A tryptophan sits at one end of the binding site on the SAV-6107-like HEPN domain-containing protein from Corynebacterium. It shares a mostly helical surface with other hydrophobic side chains, several glutamates and an arginine. The binder is a 68-residue minibinder. All structures and binding effects here are computed predictions, not experimental findings.

Target sequence: MGNVISATTRFGRSEGARDRFLTSAHDLIEHAQGYIEAEDWALAMESAYQAALRTAGARIASSPVIARRKRLPTSAWERLVLVDERGAEWSRELSRYSGLRSRVANGIVPRPDPAVVLALFSAARQFLAEVDAEAGWLSVA

Starting binder sequence: MTEEERKLRELLKRLEELLEEHQAYVRRVTGSKGPEPPKTIPGTPIETAIIIVKYLIRKAKREAAAAQ

Folding the sequences together gives this model.
């Protein structure tokens, strides 16, 4: 049977937000790949880092632990830590790029090391693939 | 072409073959599962390696040209 828009809207608010985050993350990964191909390392880094943040947002949006909390940290990485142990592992891996990303974004480092950008891109892709698989499993019903 | 570029192109060929084998495996496993959630083994590391090796090939070509 095809898509039942009404039922999806009523029951899938967290799934809707998750799916929007994942769509954005996929778009950002495609942009990052294009920037890598163009060897625009500053834009590749920004797009890959933003994809990782969108991916974190997807996991956060579908978390019942987060949904129950009265107060949340403002940082997506700190929120991801609260989701579960796997979230904490990804947060440690990805948040270590925050300093370099910030310096690249504000022009202090106009061209980050391609090796560092590729490492971030690889981690961001793996994180997205894992969360996408989690969502795909839930969506196959 | 340089020896480095040749080796990288051979690595790319092997990665593309491995990705195809992985995708065939995934189609086989997910296609046989019916309505149950699929057991997918993502090809993401292979795909990422392909992207990186393509960059390394471009870099090797550029460096060889600069050394001329």
């Amino acid at each position: 049977m095809g898509n039942v828009i009404s039922a999806t809207t009523r029951f899938g608010r967290s799934e809707g937000a998750r799916d929007r985050f994942l769509t954005s993350a996929h778009d950002l990964i495609e942009h990052a790949q294009g920037y890598i191909e163009a060897e625009d390392w500053a834009l590749a880094m920004e797009s890959a880092y933003q994809a990782a943040l969108r991916t974190a947002g997807a996991r956060i949006a579908s978390s019942p632990v987060i949904a129950r909390r009265k107060r949340l940290p403002t940082s997506a990485w700190e929120r991801l830590v609260l989701v579960d142990e796997r979230g904490a592992e990804w947060s440690r891996e990805l948040s270590r790029y925050s300093g370099l990303r910030s310096r690249v974004a504000n022009g202090i480092v106009p061209r980050p090391d391609p090796a560092v950008v590729l490492a971030l891109f690889s981690a961001a892709r793996q994180f997205l693939a894992e969360v996408d698989a989690e969502a795909g499993w839930l969506s196959v019903a | 072409m340089t020896e480095e570029e040749r080796k990288l192109r051979e690595l790319l060929k092997r990665l593309e073959e491995l990705l195809e084998e992985h995708q065939a495996y995934v189609r086989r496993v997910t296609g046989s599962k019916g309505p149950e959630p699929p057991k997918t083994i993502p090809g993401t590391p292979i795909e990422t390696a392909i992207i990186i090796v393509k960059y390394l090939i471009r870099k090797a070509k550029r460096e060889a040209a600069a050394a001329q």

The binder meets the target mainly through its second helix. Early in that helix, P42, T44, E47 and T48 face the target's S122, R125 and A129. Further along, I51, I52 and Y55 cover a patch that includes the target's F121, L118 and W41, and then R58 and R62 reach the target's acidic E39. Each design makes a substitution in the running best, which is initially this starting binder.

## Design 1: E47P

The binder's E47 forms a salt bridge with the target's R125. When E47P is modelled, the complex is destabilized. Proline only grazes R125, and the binder shifts: its R58 gains packing on target E39, but T44 leaves target R125 and A129, and T48 stops packing on R125. Losing the charge pair probably matters, and proline may also strain the helix.

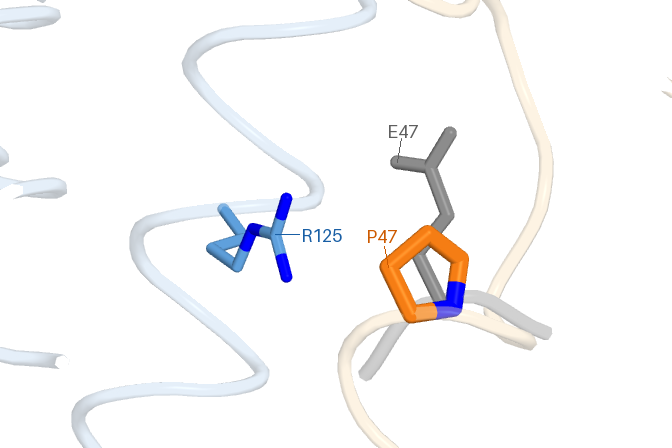
E47P beside target R125, with the old side chain in gray, the new one in orange and target residues in blue. Each close-up shows one of several predicted models, with close polar atoms joined by dashes; the description keeps to bonds found in a majority of the models.

## Design 2: I51S

The binder's I51 rests against the target's Q33 and F121. With I51S, predicted binding deteriorates sharply relative to the running best. No reliable bound arrangement emerges. Serine is small and polar, so it presumably cannot replace the hydrophobic cover that isoleucine gives the phenylalanine ring.

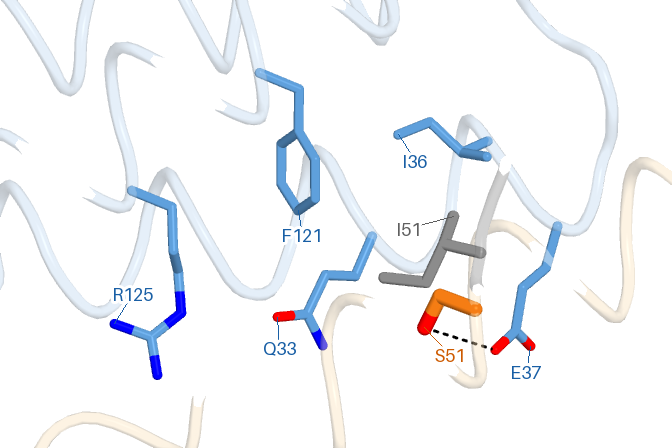
I51S with target Q33, I36, E37, F121 and R125.

## Design 3: T48Y

The binder's T48 lies against the target's S122 and R125 and hydrogen-bonds to that arginine. The T48Y variant, modelled with the target, appears to be a far weaker binder. Its placement is uncertain, but a tyrosine ring is plausibly too bulky for a space that suits threonine.

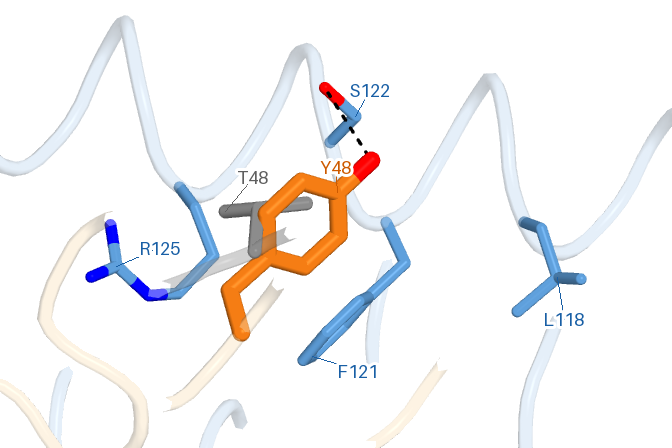
T48Y with target L118, F121, S122 and R125.

## Design 4: Y55K

The binder's Y55 packs against the target's E39, W41 and L118. Upon Y55K, the complex is predicted to form much less readily, with no dependable geometry. Lysine could in principle pair with the glutamate, but a thin, flexible chain is probably a poor replacement for a broad ring beside tryptophan and leucine.

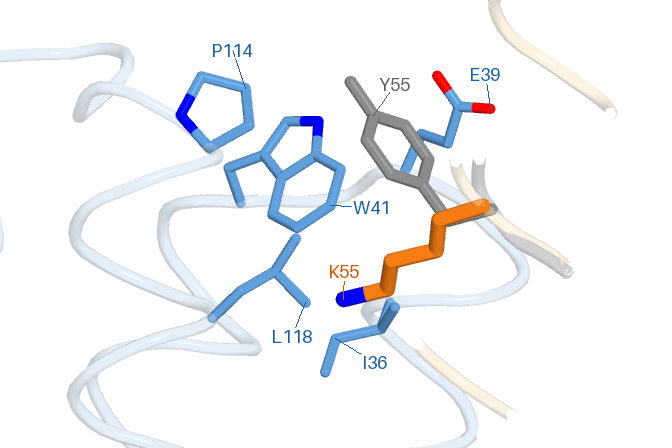
Y55K laid onto the earlier design's pose, with target residues including E39, W41 and L118.

## Design 5: I41P

The binder's I41, near the start of helix 2, has no steady contact with the target. Due to I41P, the modelled interaction is reinforced. The binder shifts, and the proline lightly brushes the target's Q126, A129, A133, L138 and S139. Such faint contacts explain little by themselves. Proline restricts the backbone and is often comfortable in a helix's first turn, so it may hold this segment in a useful shape. I41P is carried forward as the running best.

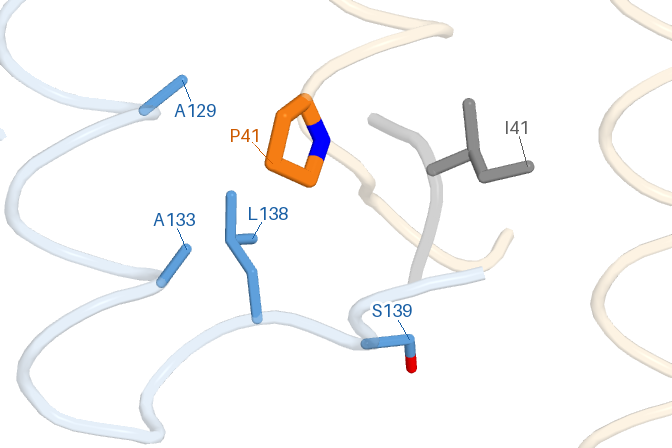
I41P, with the old binder laid onto the new pose, near target A129, A133, L138 and S139.

## Design 6: I51K

In the new running best, the binder's I51 still meets the target's Q33 and F121. In summary, I51K is a large predicted setback. The variant has no trustworthy position on the target. Lysine offers a hydrocarbon stem, but bringing its charged tip into a partly hydrophobic contact is likely costly.

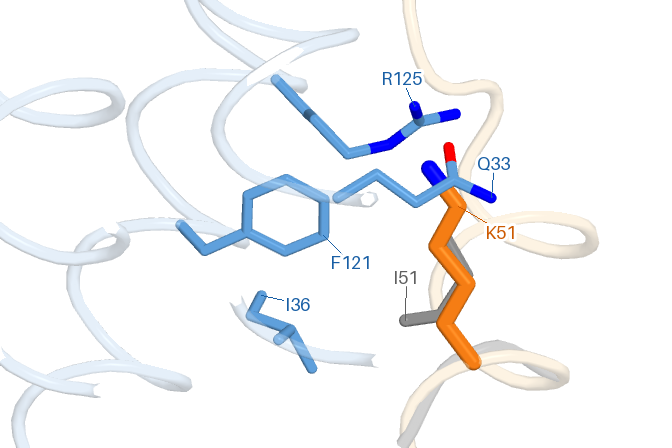
I51K laid onto the earlier design's pose, with target Q33, I36, F121 and R125.

## Design 7: E47R

This substitution reverses the charge of the binder's E47, the salt-bridge partner of target R125. When E47R is modelled, the complex loses stability. The new arginine makes only marginal contact with R125, consistent with an attractive pair being replaced by like charges.

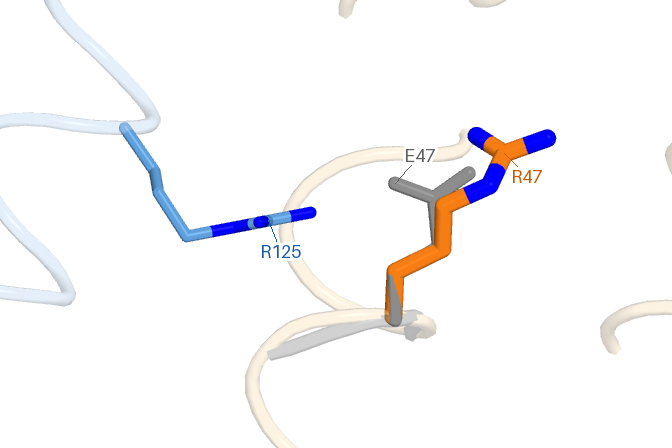
E47R beside target R125.

## Design 8: I51P

Proline replaces the binder's I51, which contacts target Q33 and F121. With I51P, computed binding falls far below that of the running best. Proline keeps these partners, but the binder moves. Its T44 loses target R125 and A129, and its T48 loses target F121, a contact present in the running best. New contacts from binder P42 to target H26, and from binder R58 to target E37 and E39, do not compensate. Proline lacks the backbone NH needed in mid-helix, so distortion is a likely cause.

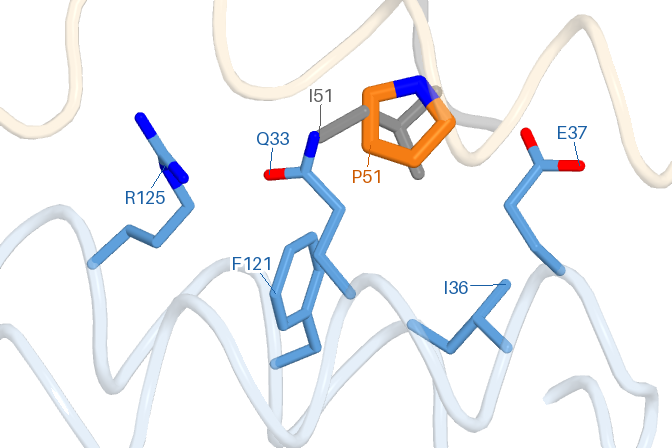
I51P with target Q33, I36, E37, F121 and R125.

## Design 9: T48Y

T48Y now comes on top of I41P, where the binder's T48 touches target F121, S122 and R125 and hydrogen-bonds to R125. Modelled in complex, this variant seems a much weaker binder. Again no convincing arrangement appears, suggesting that the shift accompanying I41P leaves no more room for a large ring.

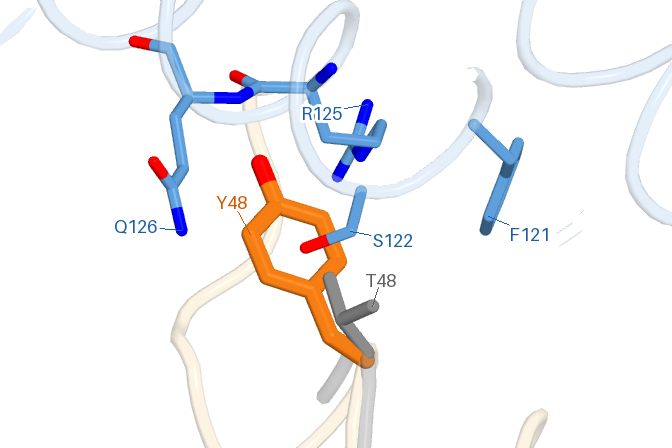
T48Y with target F121, S122, R125 and Q126.

## Design 10: R58Y

The binder's R58 hydrogen-bonds to the backbone of target I36, leans on E37 and forms a salt bridge with E39. Upon R58Y, the complex is expected to form far less readily. The binder cannot be placed with confidence. Tyrosine lacks the positive charge and flexible reach that probably suit this acidic corner.

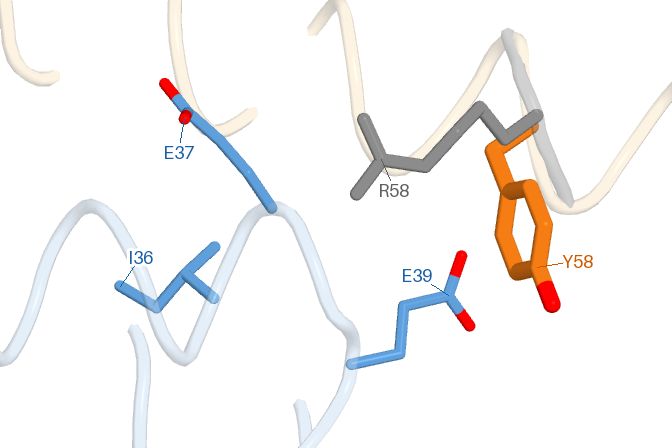
R58Y laid onto the earlier design's pose, with target I36, E37 and E39.

## Design 11: R58H

Histidine takes the place of the binder's R58, which engages target I36, E37 and E39. Due to R58H, the predicted interaction is severely undermined. Only a glancing contact with E39 remains at this position. Histidine is shorter and mostly neutral at physiological pH, so it likely reproduces neither arginine's reach nor its charge.

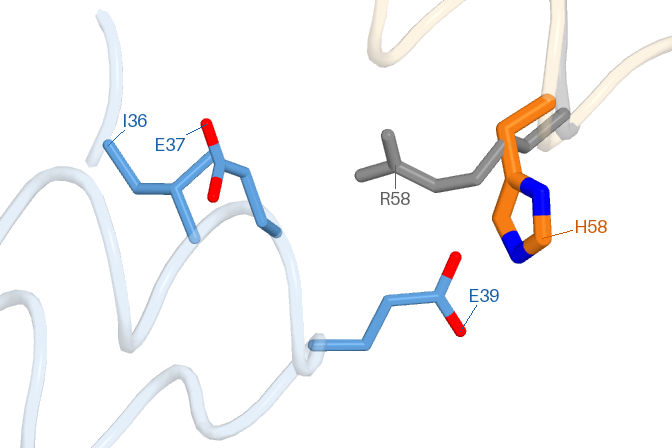
R58H with target I36, E37 and E39.

## Design 12: I51L

The binder's I51, against target Q33 and F121, becomes its isomer leucine. In sum, I51L is a major setback in the prediction. Leucine keeps those neighbors and adds target I36 and E37, yet the binder shifts and its T44 comes away from target R125 and A129. Moving the side-chain branch outward may seat the whole helix differently. Extra local contacts need not make a better interface.

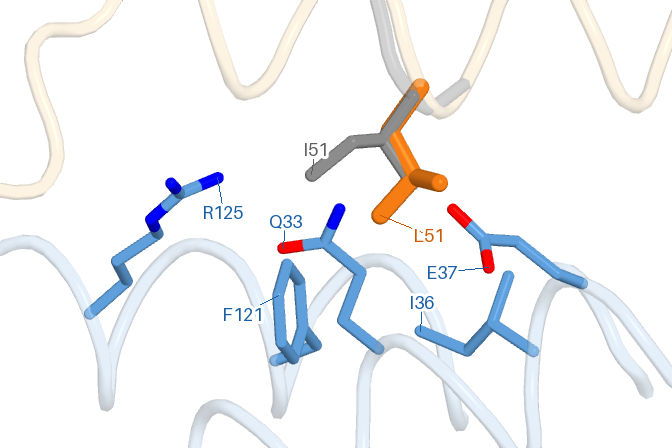
I51L with target Q33, I36, E37, F121 and R125.

## Design 13: R58M

Methionine, long but uncharged, replaces the binder's R58 beside target I36, E37 and E39. When R58M is modelled, the complex is destabilized. Methionine still rests on E37 but makes neither the hydrogen bond nor the salt bridge. As the binder shifts, its Y55 gains packing on target I36 and a hydrogen bond to target E39. These retained and added contacts may explain why the loss is smaller than with tyrosine or histidine.

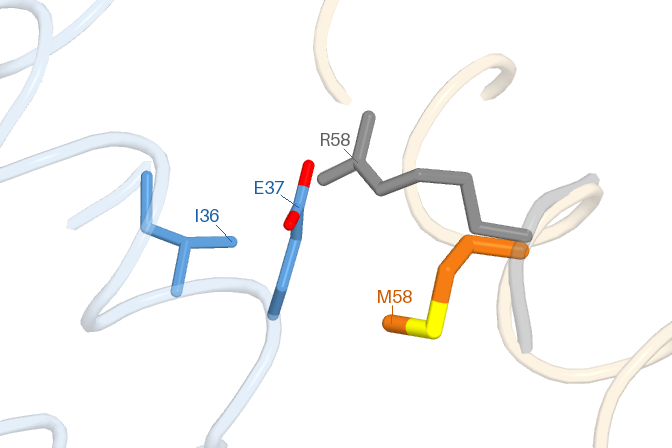
R58M, with the old binder laid onto the new pose, beside target I36 and E37.

## Design 14: Y55E

Glutamate replaces the binder's Y55, whose neighbors are target E39, W41 and L118. With Y55E, predicted binding deteriorates greatly relative to the running best. No well-defined complex results. The likely cause is the loss of aromatic packing, perhaps compounded by a negative charge next to the target's E39.

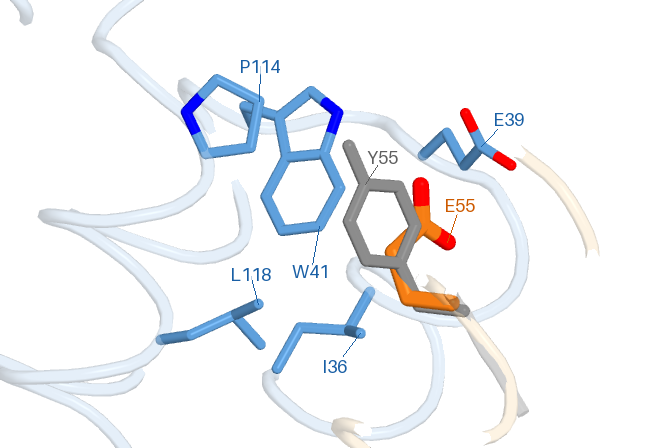
Y55E laid onto the earlier design's pose, with target residues including E39, W41 and L118.

## Design 15: K39L

In the running best, the binder's loop residue K39 forms a backbone-to-backbone hydrogen bond with the target's S139. The K39L variant, modelled with the target, looks like a far weaker binder. That bond disappears, and leucine merely skims target H26, R125, A129 and L138. Leucine has the same backbone groups as lysine, so the effect is probably indirect, perhaps through a change in how the loop lies.

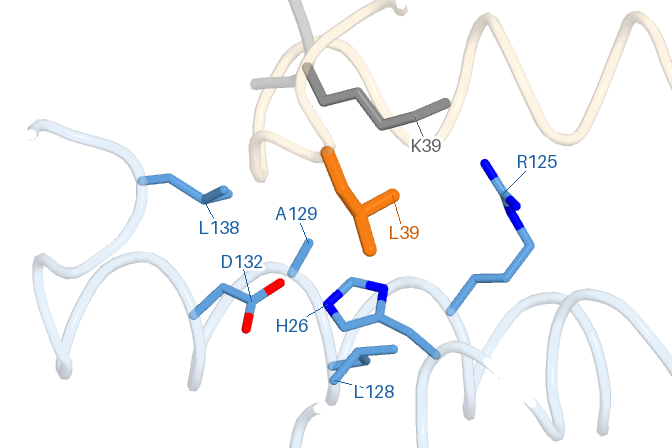
K39L with target residues including H26, R125, A129 and L138.

## Design 16: R62K

The binder's R62 forms a salt bridge with the target's E39. Upon R62K, the complex is predicted to form less readily. Lysine keeps the bridge, and binder Y55 gains contact with target I36, but binder R58 loses both its bridge to E39 and its hydrogen bond to the I36 backbone. Arginine's length and shape may help organize this cluster in a way that charge alone cannot.

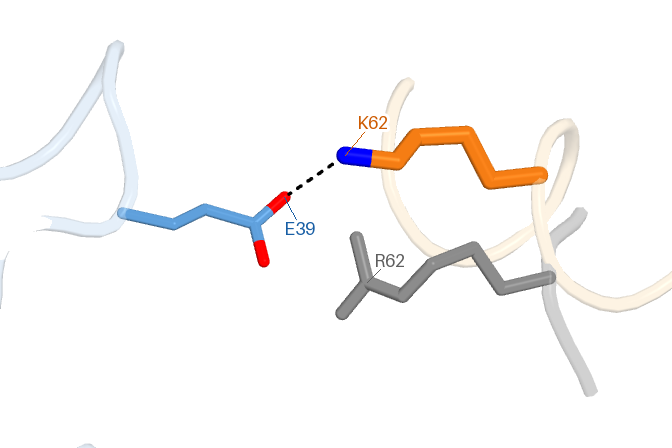
R62K beside target E39.

## Design 17: E47D

This substitution shortens the binder's E47, paired with target R125, by one methylene group. Due to E47D, the computed interaction is strongly undermined. Aspartate hardly reaches R125, the binder shifts, and its T44 loses target R125 and A129. The salt bridge seems to need length as well as charge. The contacts do not explain why aspartate fares worse than the charge reversal.

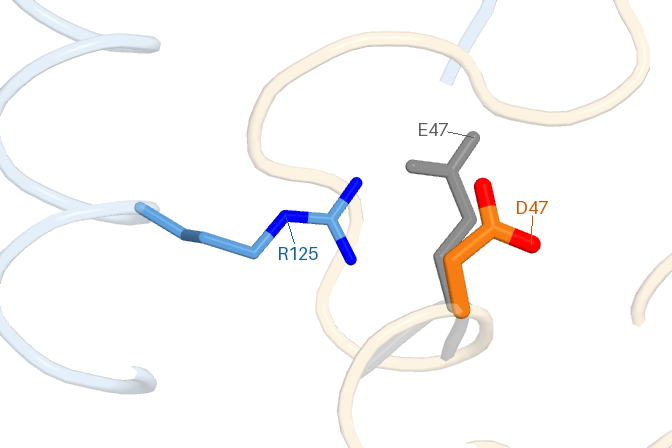
E47D beside target R125.

## Design 18: P45A

The binder's P45, in helix 2, makes only slight contact with the target's Q126. In summary, P45A is a predicted improvement. The backbone of the new alanine hydrogen-bonds to Q126. Removing the proline ring frees a backbone NH, and alanine favors helices, so both the new bond and a more regular helix may contribute. P45A joins I41P in the running best.

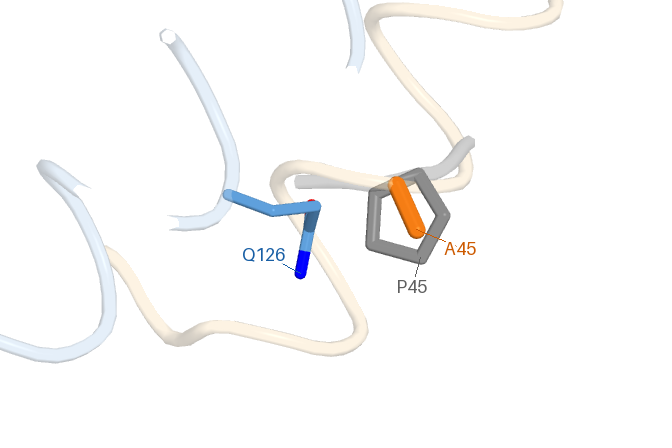
P45A beside target Q126.

## Design 19: Y55Q

Glutamine replaces the binder's Y55, which lies against target E39, W41 and L118. When Y55Q is modelled, the complex is greatly destabilized, and no reliable binding geometry is found. Positive, negative and neutral polar replacements all fare badly here, which points to the missing ring as the common cause.

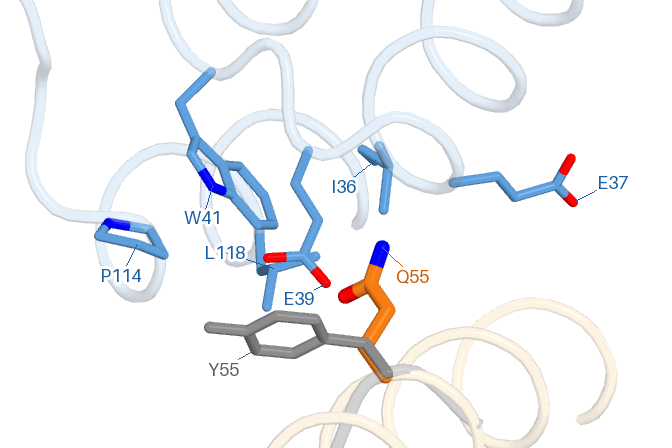
Y55Q laid onto the earlier design's pose, with target residues including E39, W41 and L118.

## What the target wants

The best design overall is I41P+P45A. Its modelled interface is confident, and it is predicted to bind far better than the starting binder.

Final binder sequence: MTEEERKLRELLKRLEELLEEHQAYVRRVTGSKGPEPPKTPPGTAIETAIIIVKYLIRKAKREAAAAQ

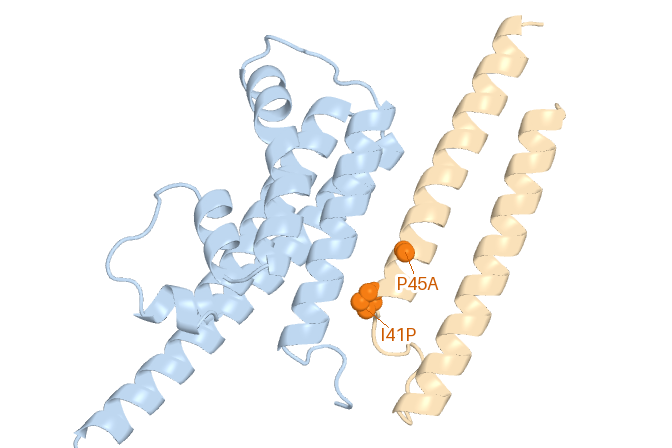
The final complex, with the target in pale blue, the binder in pale orange and the side chains changed by I41P+P45A as orange spheres.

The predictions favor a helix with a closely fitted middle and charge pairs on either side. In the middle, the binder needs a compact, hydrogen-bonding T48 against target F121, S122 and R125, the particular shape of I51 against target Q33 and F121, and an aromatic Y55 against target E39, W41 and L118. Binder I52 also covers target L118, though no design tests it. On one side, binder E47 supplies an acid long enough to reach target R125. On the other, binder R58 and R62 pair with target E39, and arginine outperforms each alternative tried.

Near the start of the helix, the predictions favor proline at binder position 41 and alanine at 45. In the final complex, both hydrogen-bond through their backbones to target Q126, while binder P41 and T44 rest on target A129.

The predictions argue against a bulky ring at binder position 48, polar residues or proline at 51, loss of the ring at 55, loss of the original charge at 47 or 58, and leucine at loop position 39. Even the conservative I51L, E47D and R62K weaken predicted binding, so this target appears to select for side-chain length and shape as well as chemical class.